The target is a DUF1707 SHOCT-like domain-containing protein from Brevibacterium, possibly a single domain of it.

Target sequence: MNHSDDPVVRIRIGHAECEAVIDTLRDAAADGRLTLDELDERIGCAAEARVFGDVDALVADLPVRRPSDQLRPLSAPH

Starting design, an 83-residue minibinder: SEELKEEIFNFAKELVEEGKGVGWYRRSKEFVKELMEKYSIEEILKALKELRENIKELVKDPKEAYKIIIDVQALLTLLKKEQ

The predicted pose of the binder on its target:
Amino acid sequence: MNHSDDPVVRIRIGHAECEAVIDTLRDAAADGRLTLDELDERIGCAAEARVFGDVDALVADLPVRRPSDQLRPLSAPH
Amino acid sequence: SEELKEEIFNFAKELVEEGKGVGWYRRSKEFVKELMEKYSIEEILKALKELRENIKELVKDPKEAYKIIIDVQALLTLLKKEQ
């Protein structure tokens, strides 16, 4: 359980992280990756999110970088 | 009202035309705040629901219509959290 053991996921998020996740969810729905019902549910969850783990979970099945990864050193060159 | 629905439609169409990475959430919260200076929450919710049902008649391109529907639904979700 790599992400469950990672202490970064327990760090609290701020307004910027909430905004970024909601924008990501809107973009994903526009790409057809989420239904309207899924978008409604996930935006609601994002508005209540408290820690990076909460928002990481909301994008886990999307082809985007996890929000918590911004708190880690870059892992590999291109 | 028809005026309110037109305001919402024009906002949603503008953001769809600008695409990704436009600061959608922040701009949408500002827009809703401005609407609430003129309209009650109940009026805005009703307009959003009605507009969502009519967008396919207003927009010929189905891909554009779908994206506008997505943004209208997301506004609905945000406004419900204000209640």

The binder sits against a mostly helical surface. Its helix 4 runs past target A29, L36, D40 and I43, while W24 and Y25 in helix 2 rest near target I22, and a loop reaches toward target D31. All structures and binding effects here are computed rather than measured.

Each variant is built on the working design, the best so far, and compared with it. Residues belong to the binder unless marked as the target's.

## Variant 1: K20D

Problem: Is the binder with K20D predicted to be weaker or stronger?

Solution: Weaker. Loop residue K20 lies against target D27 and forms a salt bridge with target D31. Aspartate instead puts negative charge beside target D27. Repulsion probably disturbs this region, since L15 and G19 also lose their backbone hydrogen bonds to target R26.

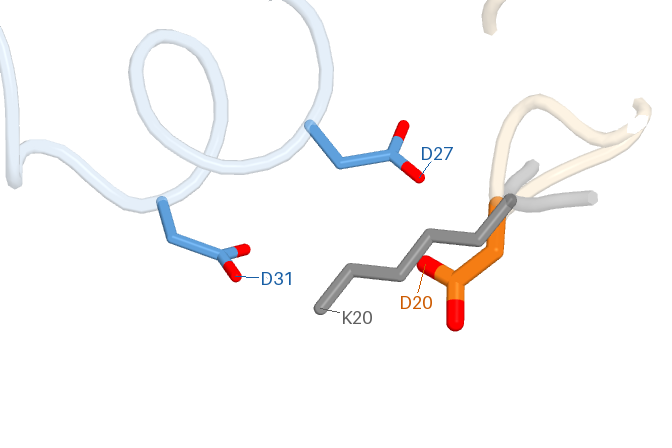
K20D near target D27 and D31, with the old side chain gray, the new one orange and target residues blue. Only one of the repeated predictions is pictured each time, with dashes for its possible hydrogen bonds; the description keeps to bonds found in a majority of the models.

## Variant 2: Q73R

Problem: In the computational model, does Q73R tighten or loosen the complex?

Solution: It loosens it greatly. Q73 in helix 4 rests on target L36, whereas the arginine variant has no reliable placement. A longer, charged side chain may fit poorly beside that leucine.

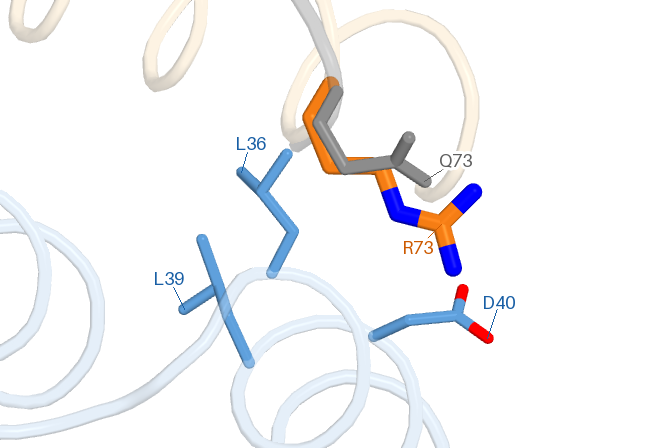
Q73R laid onto the earlier pose, with target L36, L39 and D40.

## Variant 3: T77Y

Problem: Judge T77Y: does predicted binding drop?

Solution: Yes, steeply. T77 in helix 4 hydrogen-bonds to target D40 and packs against it and target I43. Tyrosine touches target I43 and G44 but loses the hydrogen bond. K67 gains target A30 while K81 leaves target G44, suggesting that the ring shifts the helix.

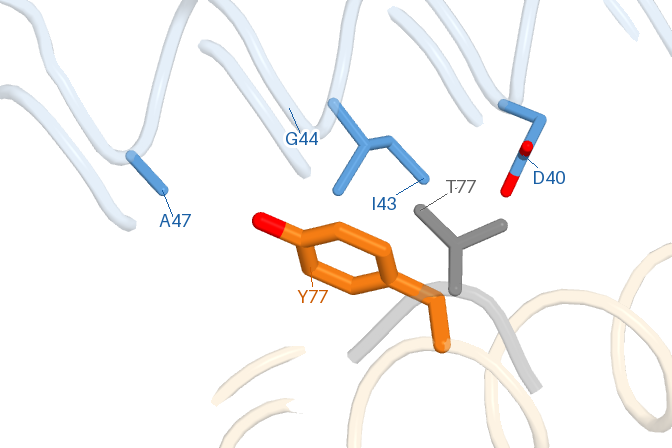
T77Y with target D40, I43, G44 and A47.

## Variant 4: K20E+D71S

Problem: Does K20E+D71S leave predicted binding unchanged?

Solution: No, it falls sharply, and no dependable pose emerges. The substitutions remove the salt bridges from K20 to target D31 and from D71, in helix 4, to target R26. Either loss could be responsible.

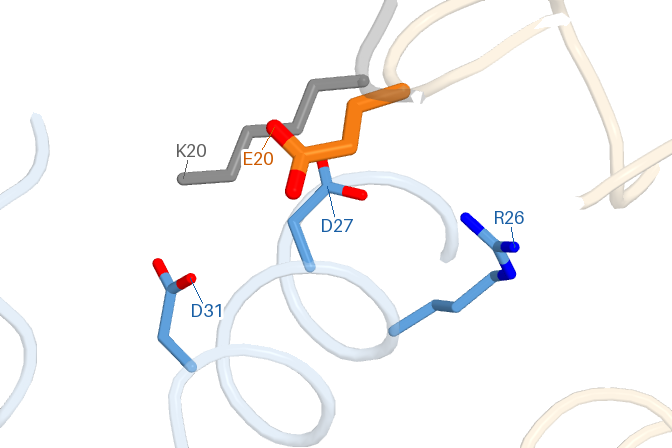
K20E with target R26, D27 and D31.

## Variant 5: T77S

Problem: Briefly, what does T77S do to predicted binding?

Solution: It improves it. Serine keeps threonine's hydrogen bond to target D40 and its packing on target D40 and I43. Shedding a methyl group may let helix 4 settle closer, as I70 now reaches target A30 and K81 reaches target A47. This becomes the working design.

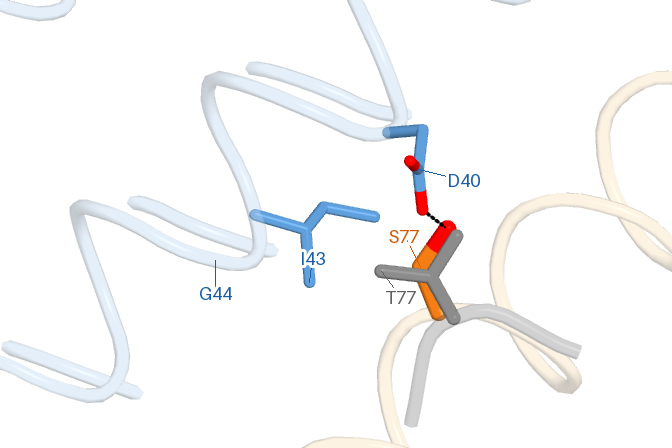
T77S with target D40, I43 and G44.

## Variant 6: Q73Y

Problem: Does Q73Y undermine the working design's modelled hold on the target?

Solution: Yes, severely. Tyrosine keeps glutamine's contact with target L36 and adds target D40, but I69 loses target L36 and I70 loses target A30. The ring appears to gain contact at its neighbours' expense.

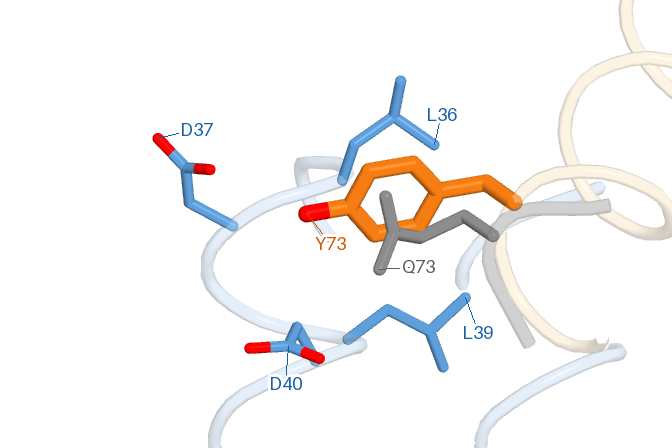
Q73Y with target L36, D37, L39 and D40.

## Variant 7: I70W+S77V

Problem: Is the binder with I70W+S77V expected to be weaker or stronger?

Solution: Much weaker, with its position on the target uncertain. Tryptophan may overcrowd the spot where I70 meets target A29, A30 and L36, and valine lacks serine's hydroxyl for target D40. Their effects cannot be separated.

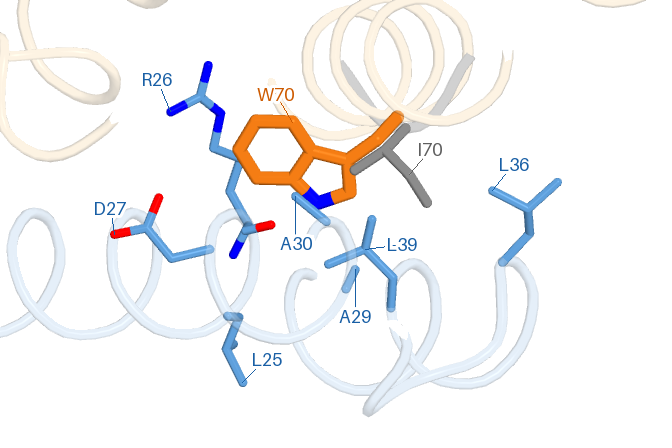
I70W laid onto the earlier pose, with target residues including A29, A30 and L36.

## Variant 8: D71G+A74Q

Problem: Does D71G+A74Q tighten or loosen the modelled complex?

Solution: It loosens it greatly, leaving no trustworthy pose. Glycine removes the salt bridge to target R26 and tends to destabilize helices. A74, also in helix 4, only grazes target L39 and I43, but there may be no room for glutamine. Either could explain the result.

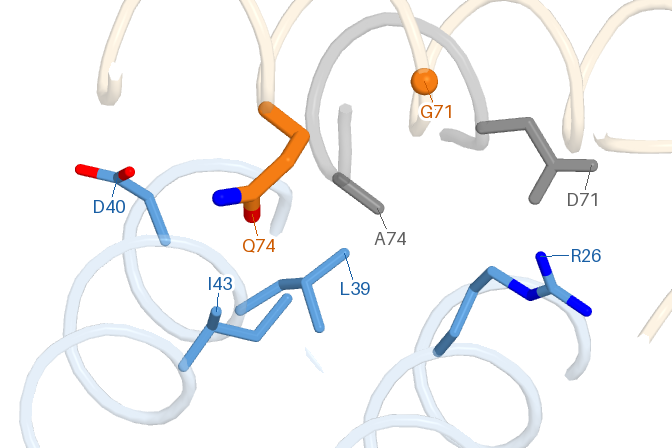
D71G+A74Q with target R26, L39, D40 and I43.

## Variant 9: Q73R

Problem: Judge Q73R, now alongside S77: does predicted binding drop?

Solution: Yes, steeply again. With arginine replacing the glutamine against target L36, the binder still cannot be placed reliably. Serine at 77 does not rescue it.

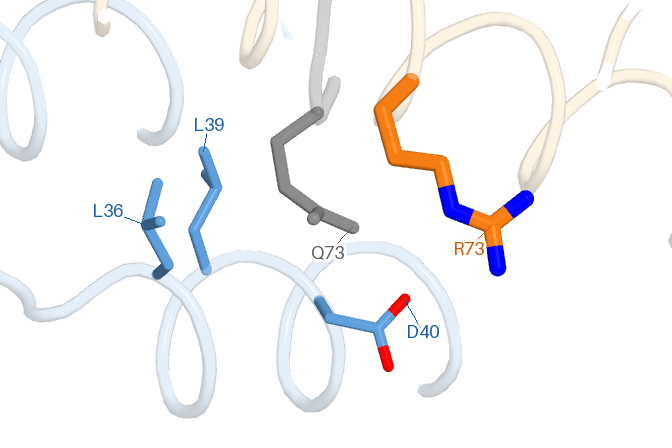
Q73R laid onto the earlier pose, beside target L36, L39 and D40.

## Variant 10: I70K

Problem: Does I70K leave computed binding unchanged?

Solution: No, it plunges, and the docking becomes uncertain. I70 covers the nonpolar patch of target A29, A30 and L36. Lysine would probably have to bury its charge there, at a high cost in lost hydration.

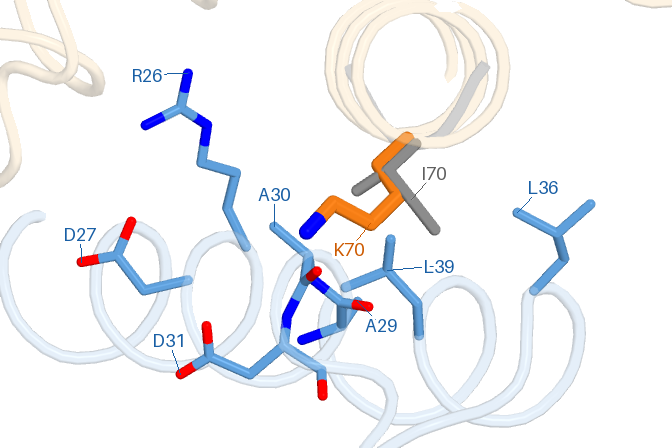
I70K laid onto the earlier pose, with target residues including A29, A30 and L36.

## Variant 11: L15M+Q73R

Problem: Briefly, what does L15M+Q73R do to predicted binding?

Solution: It impairs it badly, with no clear pose. L15 in helix 1 bonds to target R26 through its backbone, which methionine could also do. Q73R alone already has this effect, so little is learned about L15M.

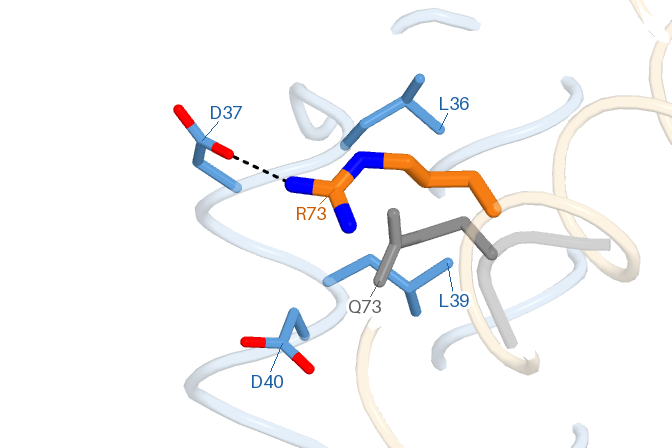
Q73R with target L36, D37, L39 and D40.

## Variant 12: K20Y+R26I

Problem: Does K20Y+R26I undermine the working design's predicted grip?

Solution: Yes, severely, and the pose is unresolved. Tyrosine cannot replace K20's salt bridge to target D31. The binder's own R26, in helix 2, merely brushes target E19, but isoleucine removes another positive charge facing an acidic surface. Both may contribute.

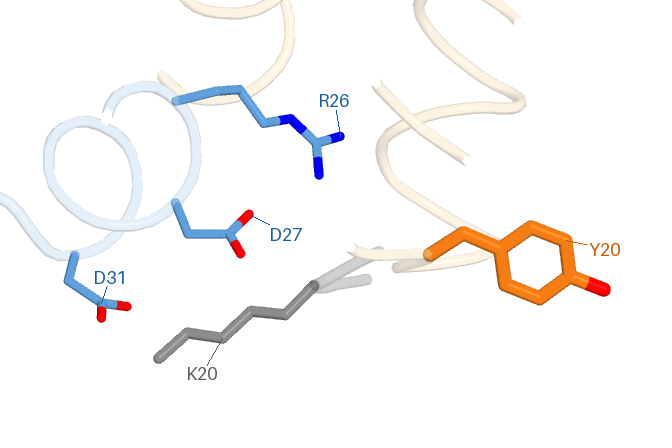
K20Y laid onto the earlier pose, with target R26, D27 and D31.

## Variant 13: Y66L+K81I

Problem: Is the binder with Y66L+K81I predicted to be weaker or stronger?

Solution: Neither, so it is not carried forward. Y66 in helix 4 hydrogen-bonds to the backbone of target A29 and touches target A30. Leucine makes no lasting contact, and I70 also loses target A30. At 81, isoleucine keeps target A47 and trades target G44 and a salt bridge with target E48 for target I43. Nonpolar packing may offset the losses.

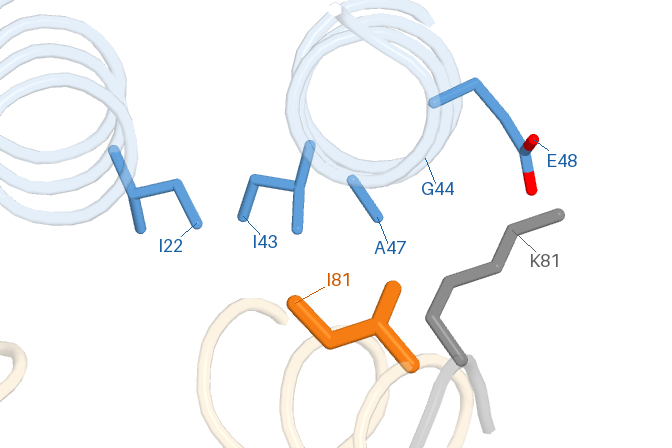
K81I with target I22, I43, G44, A47 and E48.

## Variant 14: Y25F

Problem: Does Y25F tighten or loosen the modelled complex?

Solution: Neither appreciably. Phenylalanine, like tyrosine, lies against target E19 and I22 and bonds through its backbone to target D23. The hydroxyl seems dispensable, but the working design keeps Y25.

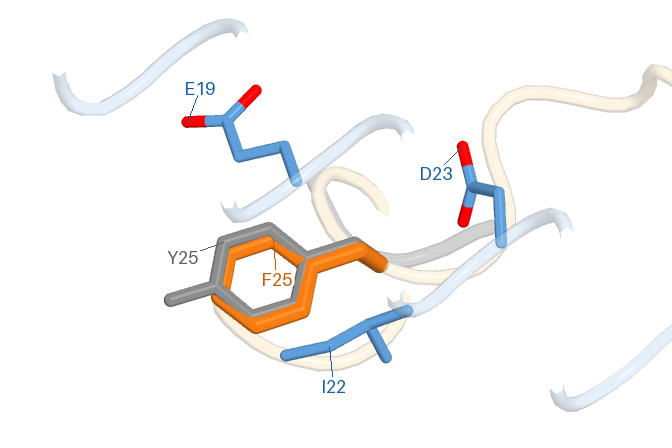
Y25F with target E19, I22 and D23.

## Variant 15: I70V+K81Y

Problem: Judge I70V+K81Y: does predicted binding drop?

Solution: No, it climbs. Valine keeps target A29 and A30 but lets go of target L36. Tyrosine gives up lysine's contacts with target A47 and E48, hydrogen-bonds to target D40, and packs against target D40, I43 and G44. A ring with a polar tip plausibly suits this mixed surface, though neither substitution is tested alone. Both enter the working design.

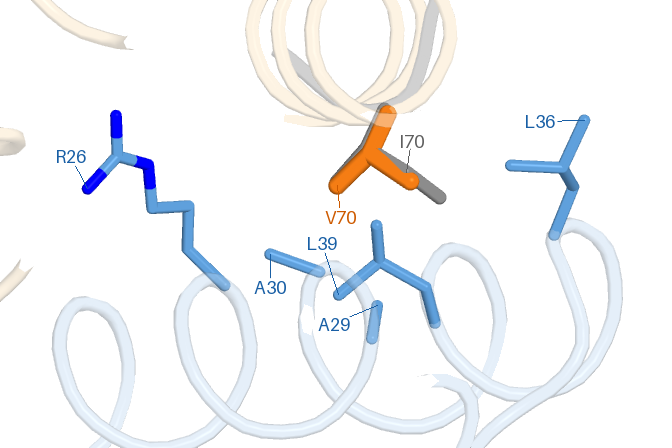
I70V with target R26, A29, A30, L36 and L39.

## Variant 16: Q73F

Problem: Does Q73F leave predicted binding unchanged?

Solution: No, it falls sharply. Phenylalanine adds target D40 to glutamine's contact with target L36, while I69 loses that leucine. This echoes Q73Y and points to bulk, rather than the hydroxyl, as the likely trouble.

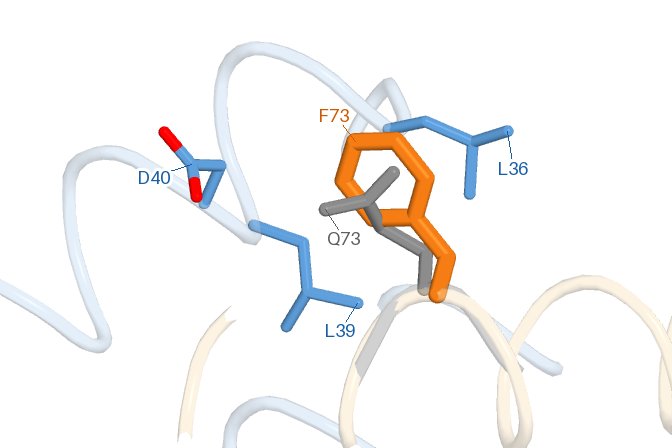
Q73F with target L36, L39 and D40.

## Variant 17: S77M

Problem: Briefly, what does S77M do to computed binding?

Solution: It impairs it greatly. Methionine still touches target D40 and I43 but loses serine's hydrogen bond. Q73 gains a hydrogen bond to target D40 and Y81 reaches target A47, yet Y66 releases target A29 and A30, and K80 loses its salt bridge to target D40. The longer side chain probably unseats helix 4.

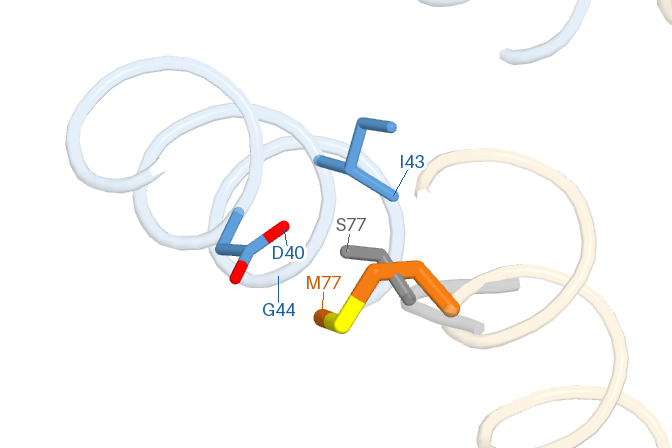
S77M with target D40, I43 and G44.

## Variant 18: Y25F+K67A

Problem: Does Y25F+K67A undermine the working design's modelled hold?

Solution: Yes, it does. F25 preserves tyrosine's contacts, while alanine at 67 in helix 4 loses lysine's faint touch on target A30. Y25F was neutral earlier, so K67A is the likelier cause. Such a slight contact explains little, though the lost positive charge may matter.

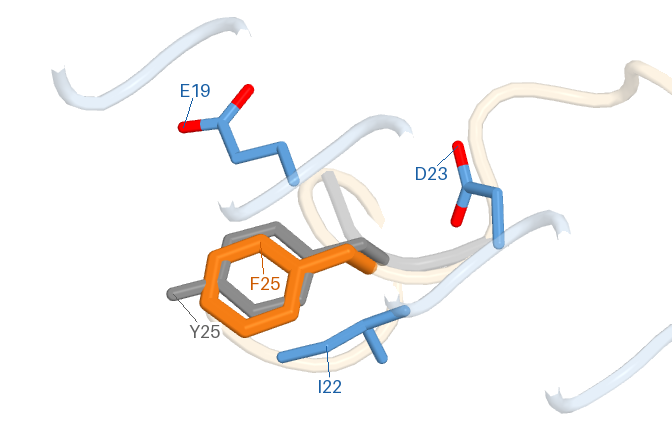
Y25F with target E19, I22 and D23.

## What the target wants

The best design carries I70V+T77S+K81Y. It is predicted to bind far better than the start, with a confidently modelled interface.

Final design: SEELKEEIFNFAKELVEEGKGVGWYRRSKEFVKELMEKYSIEEILKALKELRENIKELVKDPKEAYKIIVDVQALLSLLKYEQ

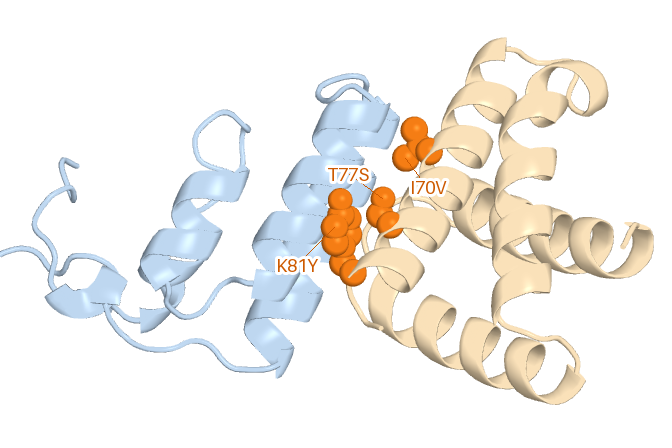
The final complex, target pale blue and binder pale orange, with side chains that differ from the start as orange spheres.

The predictions favor a closely seated helix 4. Position 77 does best with serine, small and able to hydrogen-bond to target D40, which Y81 and K80 also engage. Position 70 suits a modest nonpolar side chain over target A29 and A30, with Y66 alongside, although valine's benefit is seen only together with Y81. Q73 and I69 cover target L36.

Elsewhere, the predictions favor keeping K20 opposite target D27 and D31. The best design also retains D71's salt bridge and the L15 and G19 backbone bonds to target R26, though no variant isolates them. W24 and an aromatic ring at 25, either tyrosine or phenylalanine, cover target I22.

The changes to avoid are negative charge at 20, lysine at 70, arginine or aromatic rings at 73, large side chains at 77, and probably removing K67. In these models, a bigger side chain in the middle of helix 4 tends to cost more than its new contacts return.